Side-chain replacements in a minibinder against a DUF2493 domain-containing protein

Target, a DUF2493 domain-containing protein: MTFKVIIAGGRTFNDYEMLKAVCKAALQHKKDIEVVSGTANGADKLGERYAKENGLKLTQFPADWNRYGKSAGYKRNREMALYADALIAFWDGKSKGTKHMIDLAKKSALQIRVKHY

Starting minibinder: MRKIRLKSKEKMFDFLRRKLKLLGITNYTLEDTENPSVINATIIDGDDTLIIPFKTKVGGKPTLFPVDPDDPLADLILRAGDDDDDDEEVEQ

Predicted structure:
Amino acid sequence: MTFKVIIAGGRTFNDYEMLKAVCKAALQHKKDIEVVSGTANGADKLGERYAKENGLKLTQFPADWNRYGKSAGYKRNREMALYADALIAFWDGKSKGTKHMIDLAKKSALQIRVKHY
Amino acid sequence: MRKIRLKSKEKMFDFLRRKLKLLGITNYTLEDTENPSVINATIIDGDDTLIIPFKTKVGGKPTLFPVDPDDPLADLILRAGDDDDDDEEVEQ
């Protein structure tokens, strides 16, 4: 069974060394890892980079802004929370989008690690 | 997977508090969720926040077990103090 982990966070988060350290610590005991990405800038893209550099499966959930407009990000995040087993989030304590992703993950009973920066 | 039988949700919280104390974990909260079958343990360690879900069985006998049966941290919490090996195990 694959362990499906969302890697998400601030759209301006750019500390790849921190992301690598957090993901290594959180995932070191998991065998078959699938990274789940919302394809946004920042933490999502760095999570995709982590998946590629470590040979991990990557599944992308792009938001359909053309079809759903302003609610596309929320709808995409809900789909990810229903699909995945865990969330690793990089949060500045202020981003409402990242807080919303964390809240959705709680609602779906995901294992959650939040790294505050 | 470890399944723990408990009579009430309050006793489930008390059980988890005892286990976390045995592990020396002091900066935590336990809370209900919008899902009545799930309790979250939130552990704060510096700049890291860990949220670990535990499931209660709906209907019949209340039970407490990890949402992810392969989560080693959830298993460590539920097993704290129960079955540690020690140096006094009999050698034959």

All structures and outcomes here were computed, not measured in an assay.

The first mutant, with binder replacements N40T and D68T, made predicted binding no different. In strand 2, Asn40 had grazed target Lys106, and threonine found no steady partner. Loop residue 68 traded a salt bridge to target Lys30 for glancing contacts with Phe3, Asp85 and Gln111, so that bridge seemed dispensable. The starting design remained the reference, the best so far, on which each mutant was built.

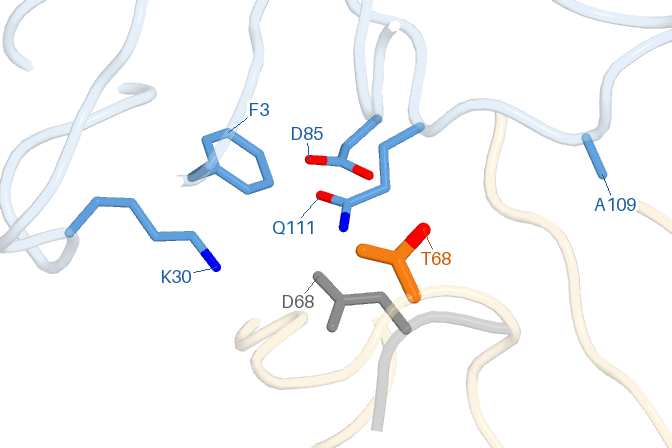
D68T near target Phe3, Lys30, Asp85 and Gln111, with the old side chain gray, the new one orange and target residues blue. These views use one predicted model apiece and draw its polar contacts as dashes; some don't hold up in repeat predictions, and the text doesn't count them.

In this binder, D48E with D70T boosted predicted binding. In strand 3, Asp48 had paired with target Lys115, whereas the longer glutamate reached Arg113 for a salt bridge while resting against Lys115. Binder Asp47 picked up the bridge to that lysine, and loop residue Thr70 hydrogen-bonded to target Lys30, which aspartate had only brushed. Either replacement could have supplied the gain, and both entered the reference.

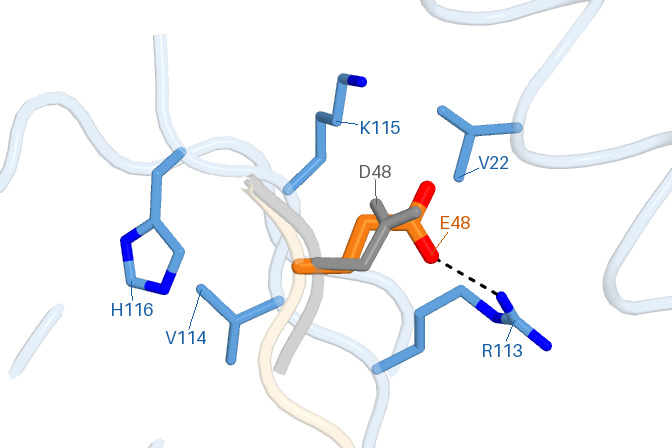
D48E beside target Arg113 and Lys115.

Together, E34Q, L50E and I51M were predicted to make the binder bind far worse. Loop residue 34 lost its salt bridge and most of its contact with target Lys107. In strand 3, Glu50 added a bridge to target Arg113, and Met51 kept isoleucine's contacts with target Lys106 and Ile112. The lost bridge or a poorer fit along the strand may have outweighed the new charge pair.

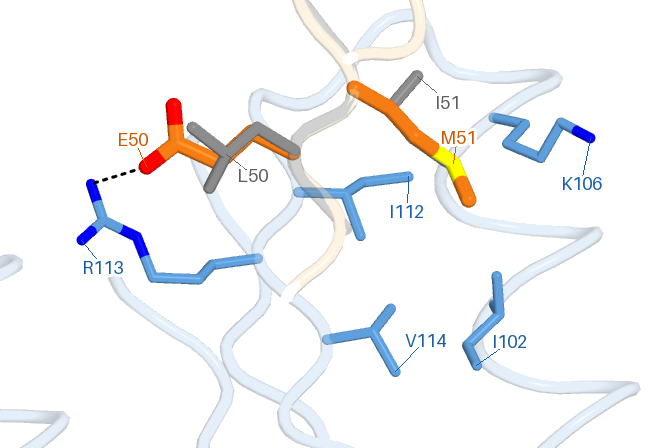
I51M and L50E facing target Lys106, Ile112 and Arg113.

With P53M alone, the binder was expected to bind far less readily. Pro53, in strand 3, had nestled against target Ala109, Leu110 and Gln111, and the mutant could not be placed reliably on the target. The compact, rigid ring probably suited that turn better than a long, flexible chain.

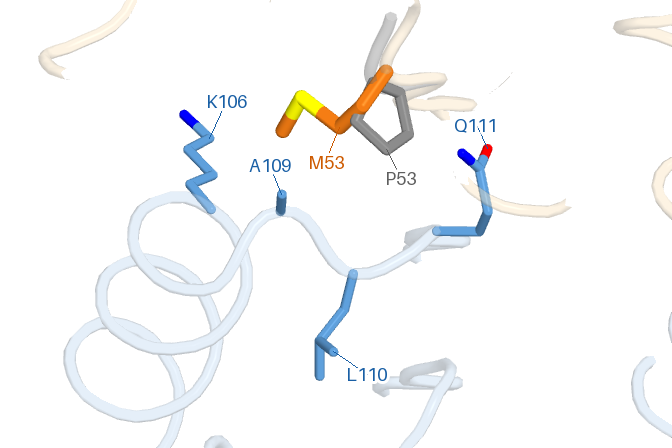
P53M beside target Ala109, Leu110 and Gln111.

When L50I and T70D were introduced, modelled binding stayed about the same. Isoleucine lay against target Arg113 as leucine had, and the restored Asp70 hydrogen-bonded to target Lys30 through its own backbone. This hinted that Glu48 had mattered more than Thr70 in the earlier gain. The reference stood.

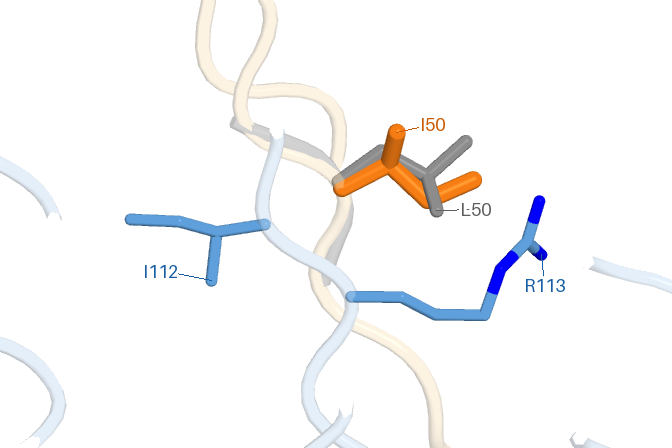
L50I beside target Ile112 and Arg113.

E34Y with D68H made no real difference to predicted binding. Tyr34 still leaned on target Lys107, without the salt bridge. His68 gave up target Lys30, instead hydrogen-bonding to the target backbone at Asp85, Ala109 and Gln111, while binder Pro53 lost its contact with Gln111. Gains and losses may have cancelled, and neither replacement was kept.

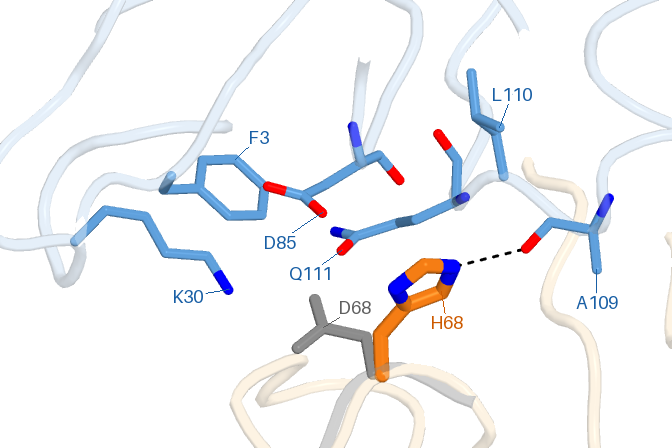
D68H among target Lys30, Asp85, Ala109 and Gln111.

In this binder, S37D strengthened predicted binding and joined the reference. Neither serine nor aspartate at this loop position touched the target consistently, so the contacts did not explain the gain. Longer-range attraction to the lysine-rich site was one possibility.

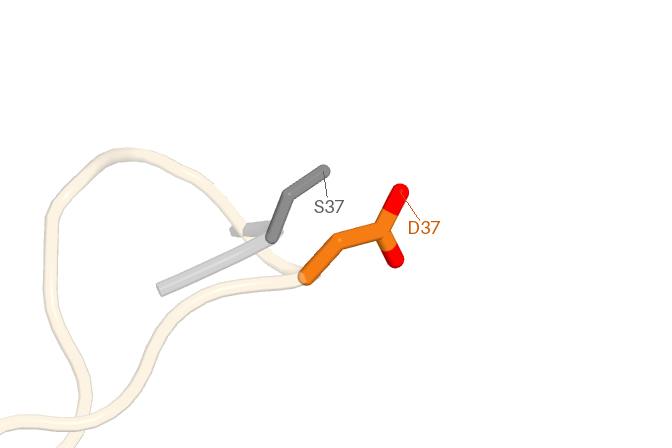
S37D, with no target residue close enough to draw.

The pair E34W and D71V made the binder bind far worse in the prediction. Trp34 kept contact with target Lys107 but could not pair with its charge, and loop residue Val71 touched target Gln111 without aspartate's hydrogen bond. Since a mutant with Tyr34 had tolerated losing the same bridge, suspicion fell on tryptophan's bulk or the loss of polarity at 71.

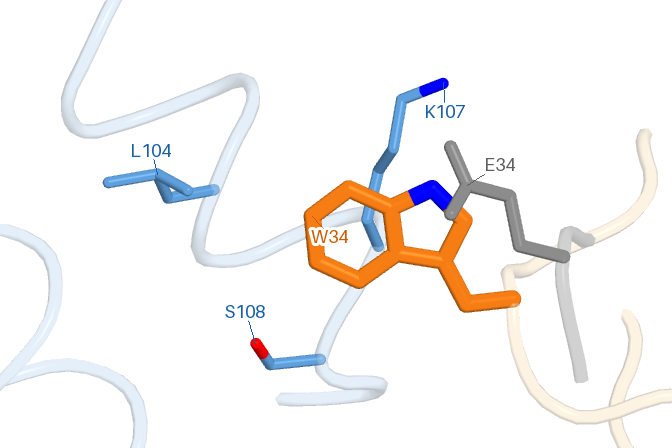
E34W near target Leu104, Lys107 and Ser108.

Carrying N40D and E48F, the binder was expected to bind as before. Asp40 only skimmed target Lys106, like asparagine. Phe48 exchanged salt bridges to target Arg113 and Lys115 for packing against both and against Val22. The long aliphatic stems of those basic residues probably offered the ring a compensating surface. Neither replacement was retained.

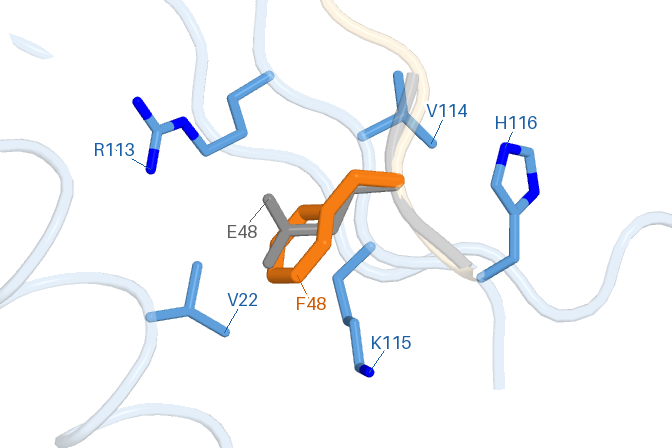
E48F beside target Val22, Arg113 and Lys115.

When G59N was introduced, computed binding hardly changed. This binder loop position had no lasting target contact with either residue, and the reference kept its glycine.

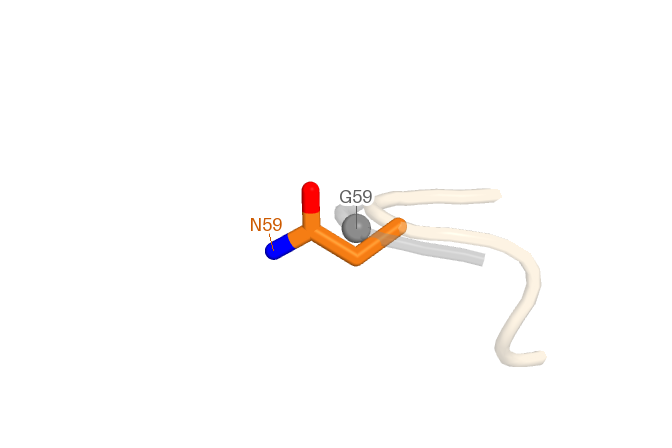
G59N, with no target residue near enough to show.

E48M with P53Y made predicted binding weaker. Met48 swapped salt bridges for packing on target Val22 and Arg113 through Lys115, much like the tolerated phenylalanine. Tyr53 kept target Ala109 and Leu110 but touched Lys106 instead of Gln111, and binder Glu34 lost hold of target Lys107. New polar contacts from binder residues 68, 70 and 71 did not make up the difference. Losing the proline was the likelier cause, though this mutant did not isolate it.

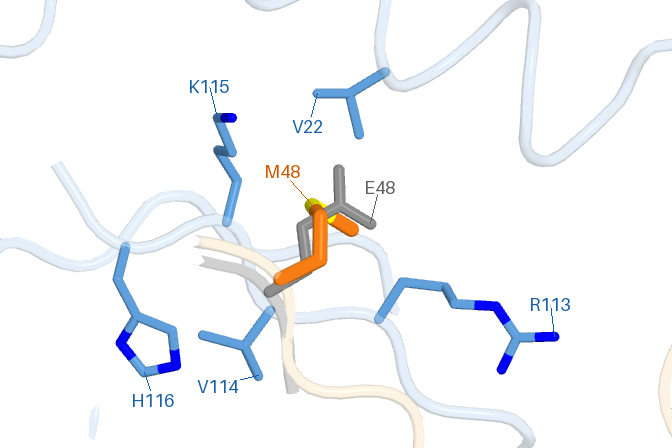
E48M beside target Val22, Arg113, Val114 and Lys115.

In this binder, D71S on its own reduced predicted binding. Serine preserved the hydrogen bond to target Gln111 but no longer packed against it, suggesting that aspartate's size or charge had been useful here.

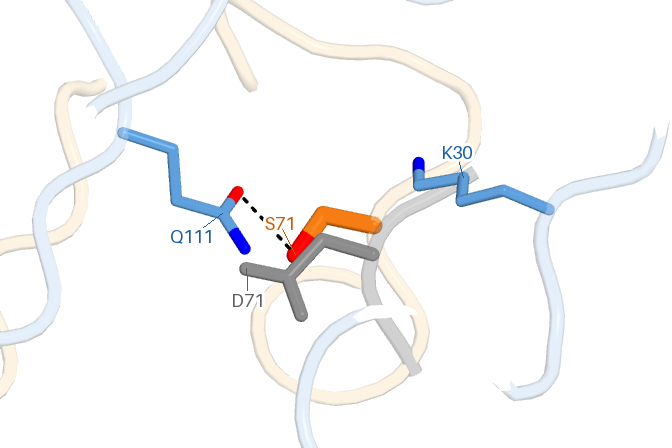
D71S near target Lys30 and Gln111.

Combining N40H, K55Y and D71S was predicted to make the binder bind better, and all three entered the reference. His40 settled against target Lys106, which asparagine had scarcely reached. Tyr55, in strand 3, had no steady target contact, like the lysine before it. Ser71 now only brushed target Lys30 and Gln111, and binder Glu34 stopped packing against target Lys107. Because D71S alone had hurt, the gain presumably depended on His40, Tyr55 or both, with histidine supplying the visible new contact.

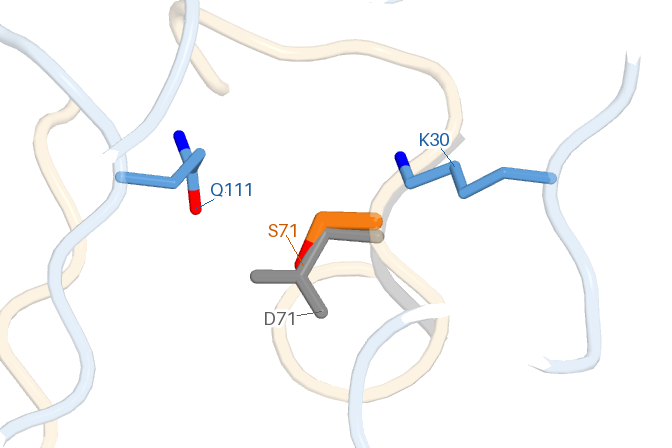
D71S in the triple mutant, with target Lys30 and Gln111.

With D47A, E48D and P53Q, the binder was expected to bind much less readily. No trustworthy arrangement of the complex emerged, so new contacts could not be read. The replacements removed the loop carboxylate that had paired with target Lys115, shortened the one reaching Arg113, and took the proline away from Ala109 through Gln111. Given P53M, the proline's loss might have sufficed, but all three could have contributed.

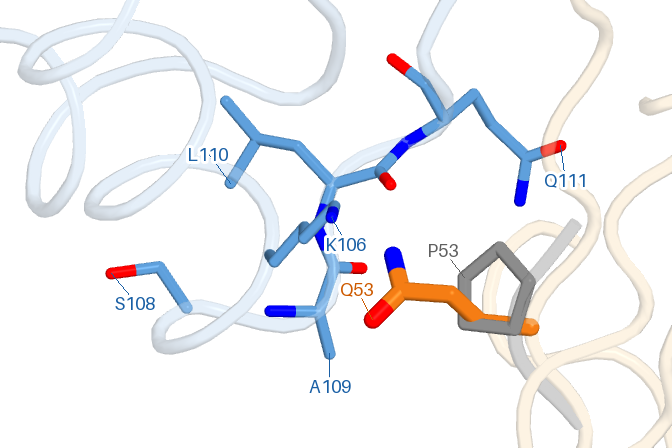
P53Q laid onto the reference pose, near target Ala109, Leu110 and Gln111.

When K21R and L50I were introduced, predicted binding stayed about level, and neither was kept. Binder position 21, in helix 1, made no stable target contact before or after. Ile50 maintained the packing against target Arg113, although binder Glu48 lost its own packing there.

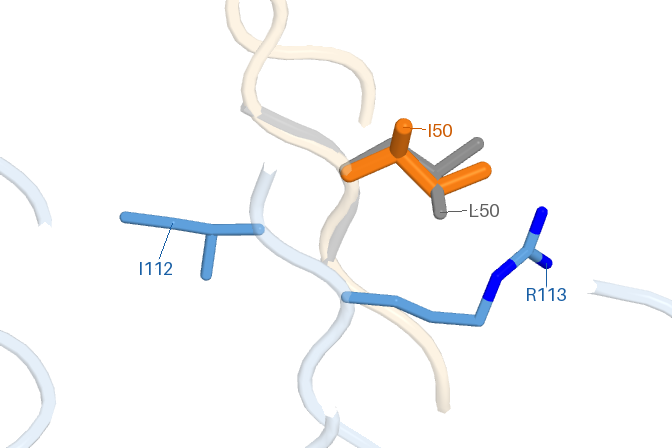
L50I in the double mutant, with target Ile112 and Arg113.

L50I alone made modelled binding no different. Again isoleucine rested on target Arg113 while binder Glu48 ceased to pack against it, so the two aliphatic isomers appeared interchangeable. The reference kept leucine.

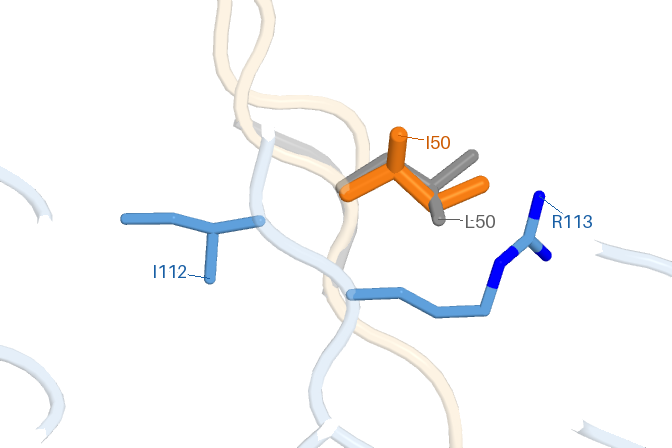
L50I alone, with target Ile112 and Arg113.

The best design overall carried S37D, N40H, D48E, K55Y, D70T and D71S. It was predicted to bind far better than the start, with a confidently modelled interface.

Final sequence: MRKIRLKSKEKMFDFLRRKLKLLGITNYTLEDTENPDVIHATIIDGDETLIIPFYTKVGGKPTLFPVDPTSPLADLILRAGDDDDDDEEVEQ

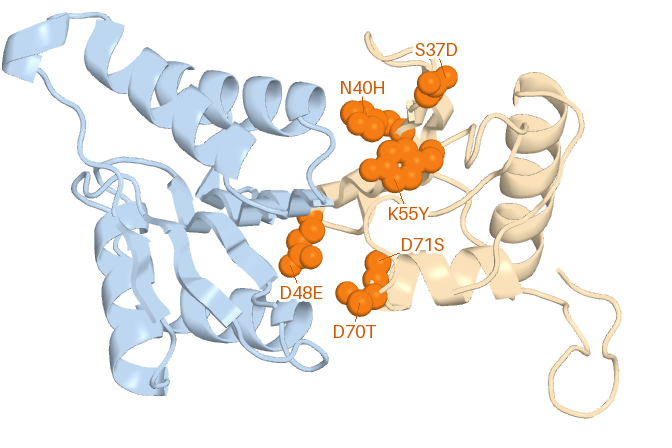
The final complex, with the target pale blue, the binder pale orange and side chains that differ from the start as orange spheres.

The predictions favored a binder that paired with the target's C-terminal strand, with backbone hydrogen bonds from binder Asp47, Thr49 and Ile51 to target His116, Val114 and Ile112, respectively. Along that pairing, they favored Asp47 and Glu48 facing target Lys115 and Arg113, although a mutant with Phe48 held level. Leucine or isoleucine served at binder position 50, Ile51 covered target Lys106 and Ile112, and Pro53 fitted against target Ala109 through Gln111.

Around this core, the preferred binder placed His40 on target Lys106 and polar residues at 68 and 70 near target Lys30, where there was some latitude. Asp37 helped without direct contact. The clearest thing to avoid was replacing Pro53, since every mutant that did so lost predicted binding. The predictions also disfavored E34Q with L50E and I51M, E34W with D71V, and Ser71 without its accompanying replacements.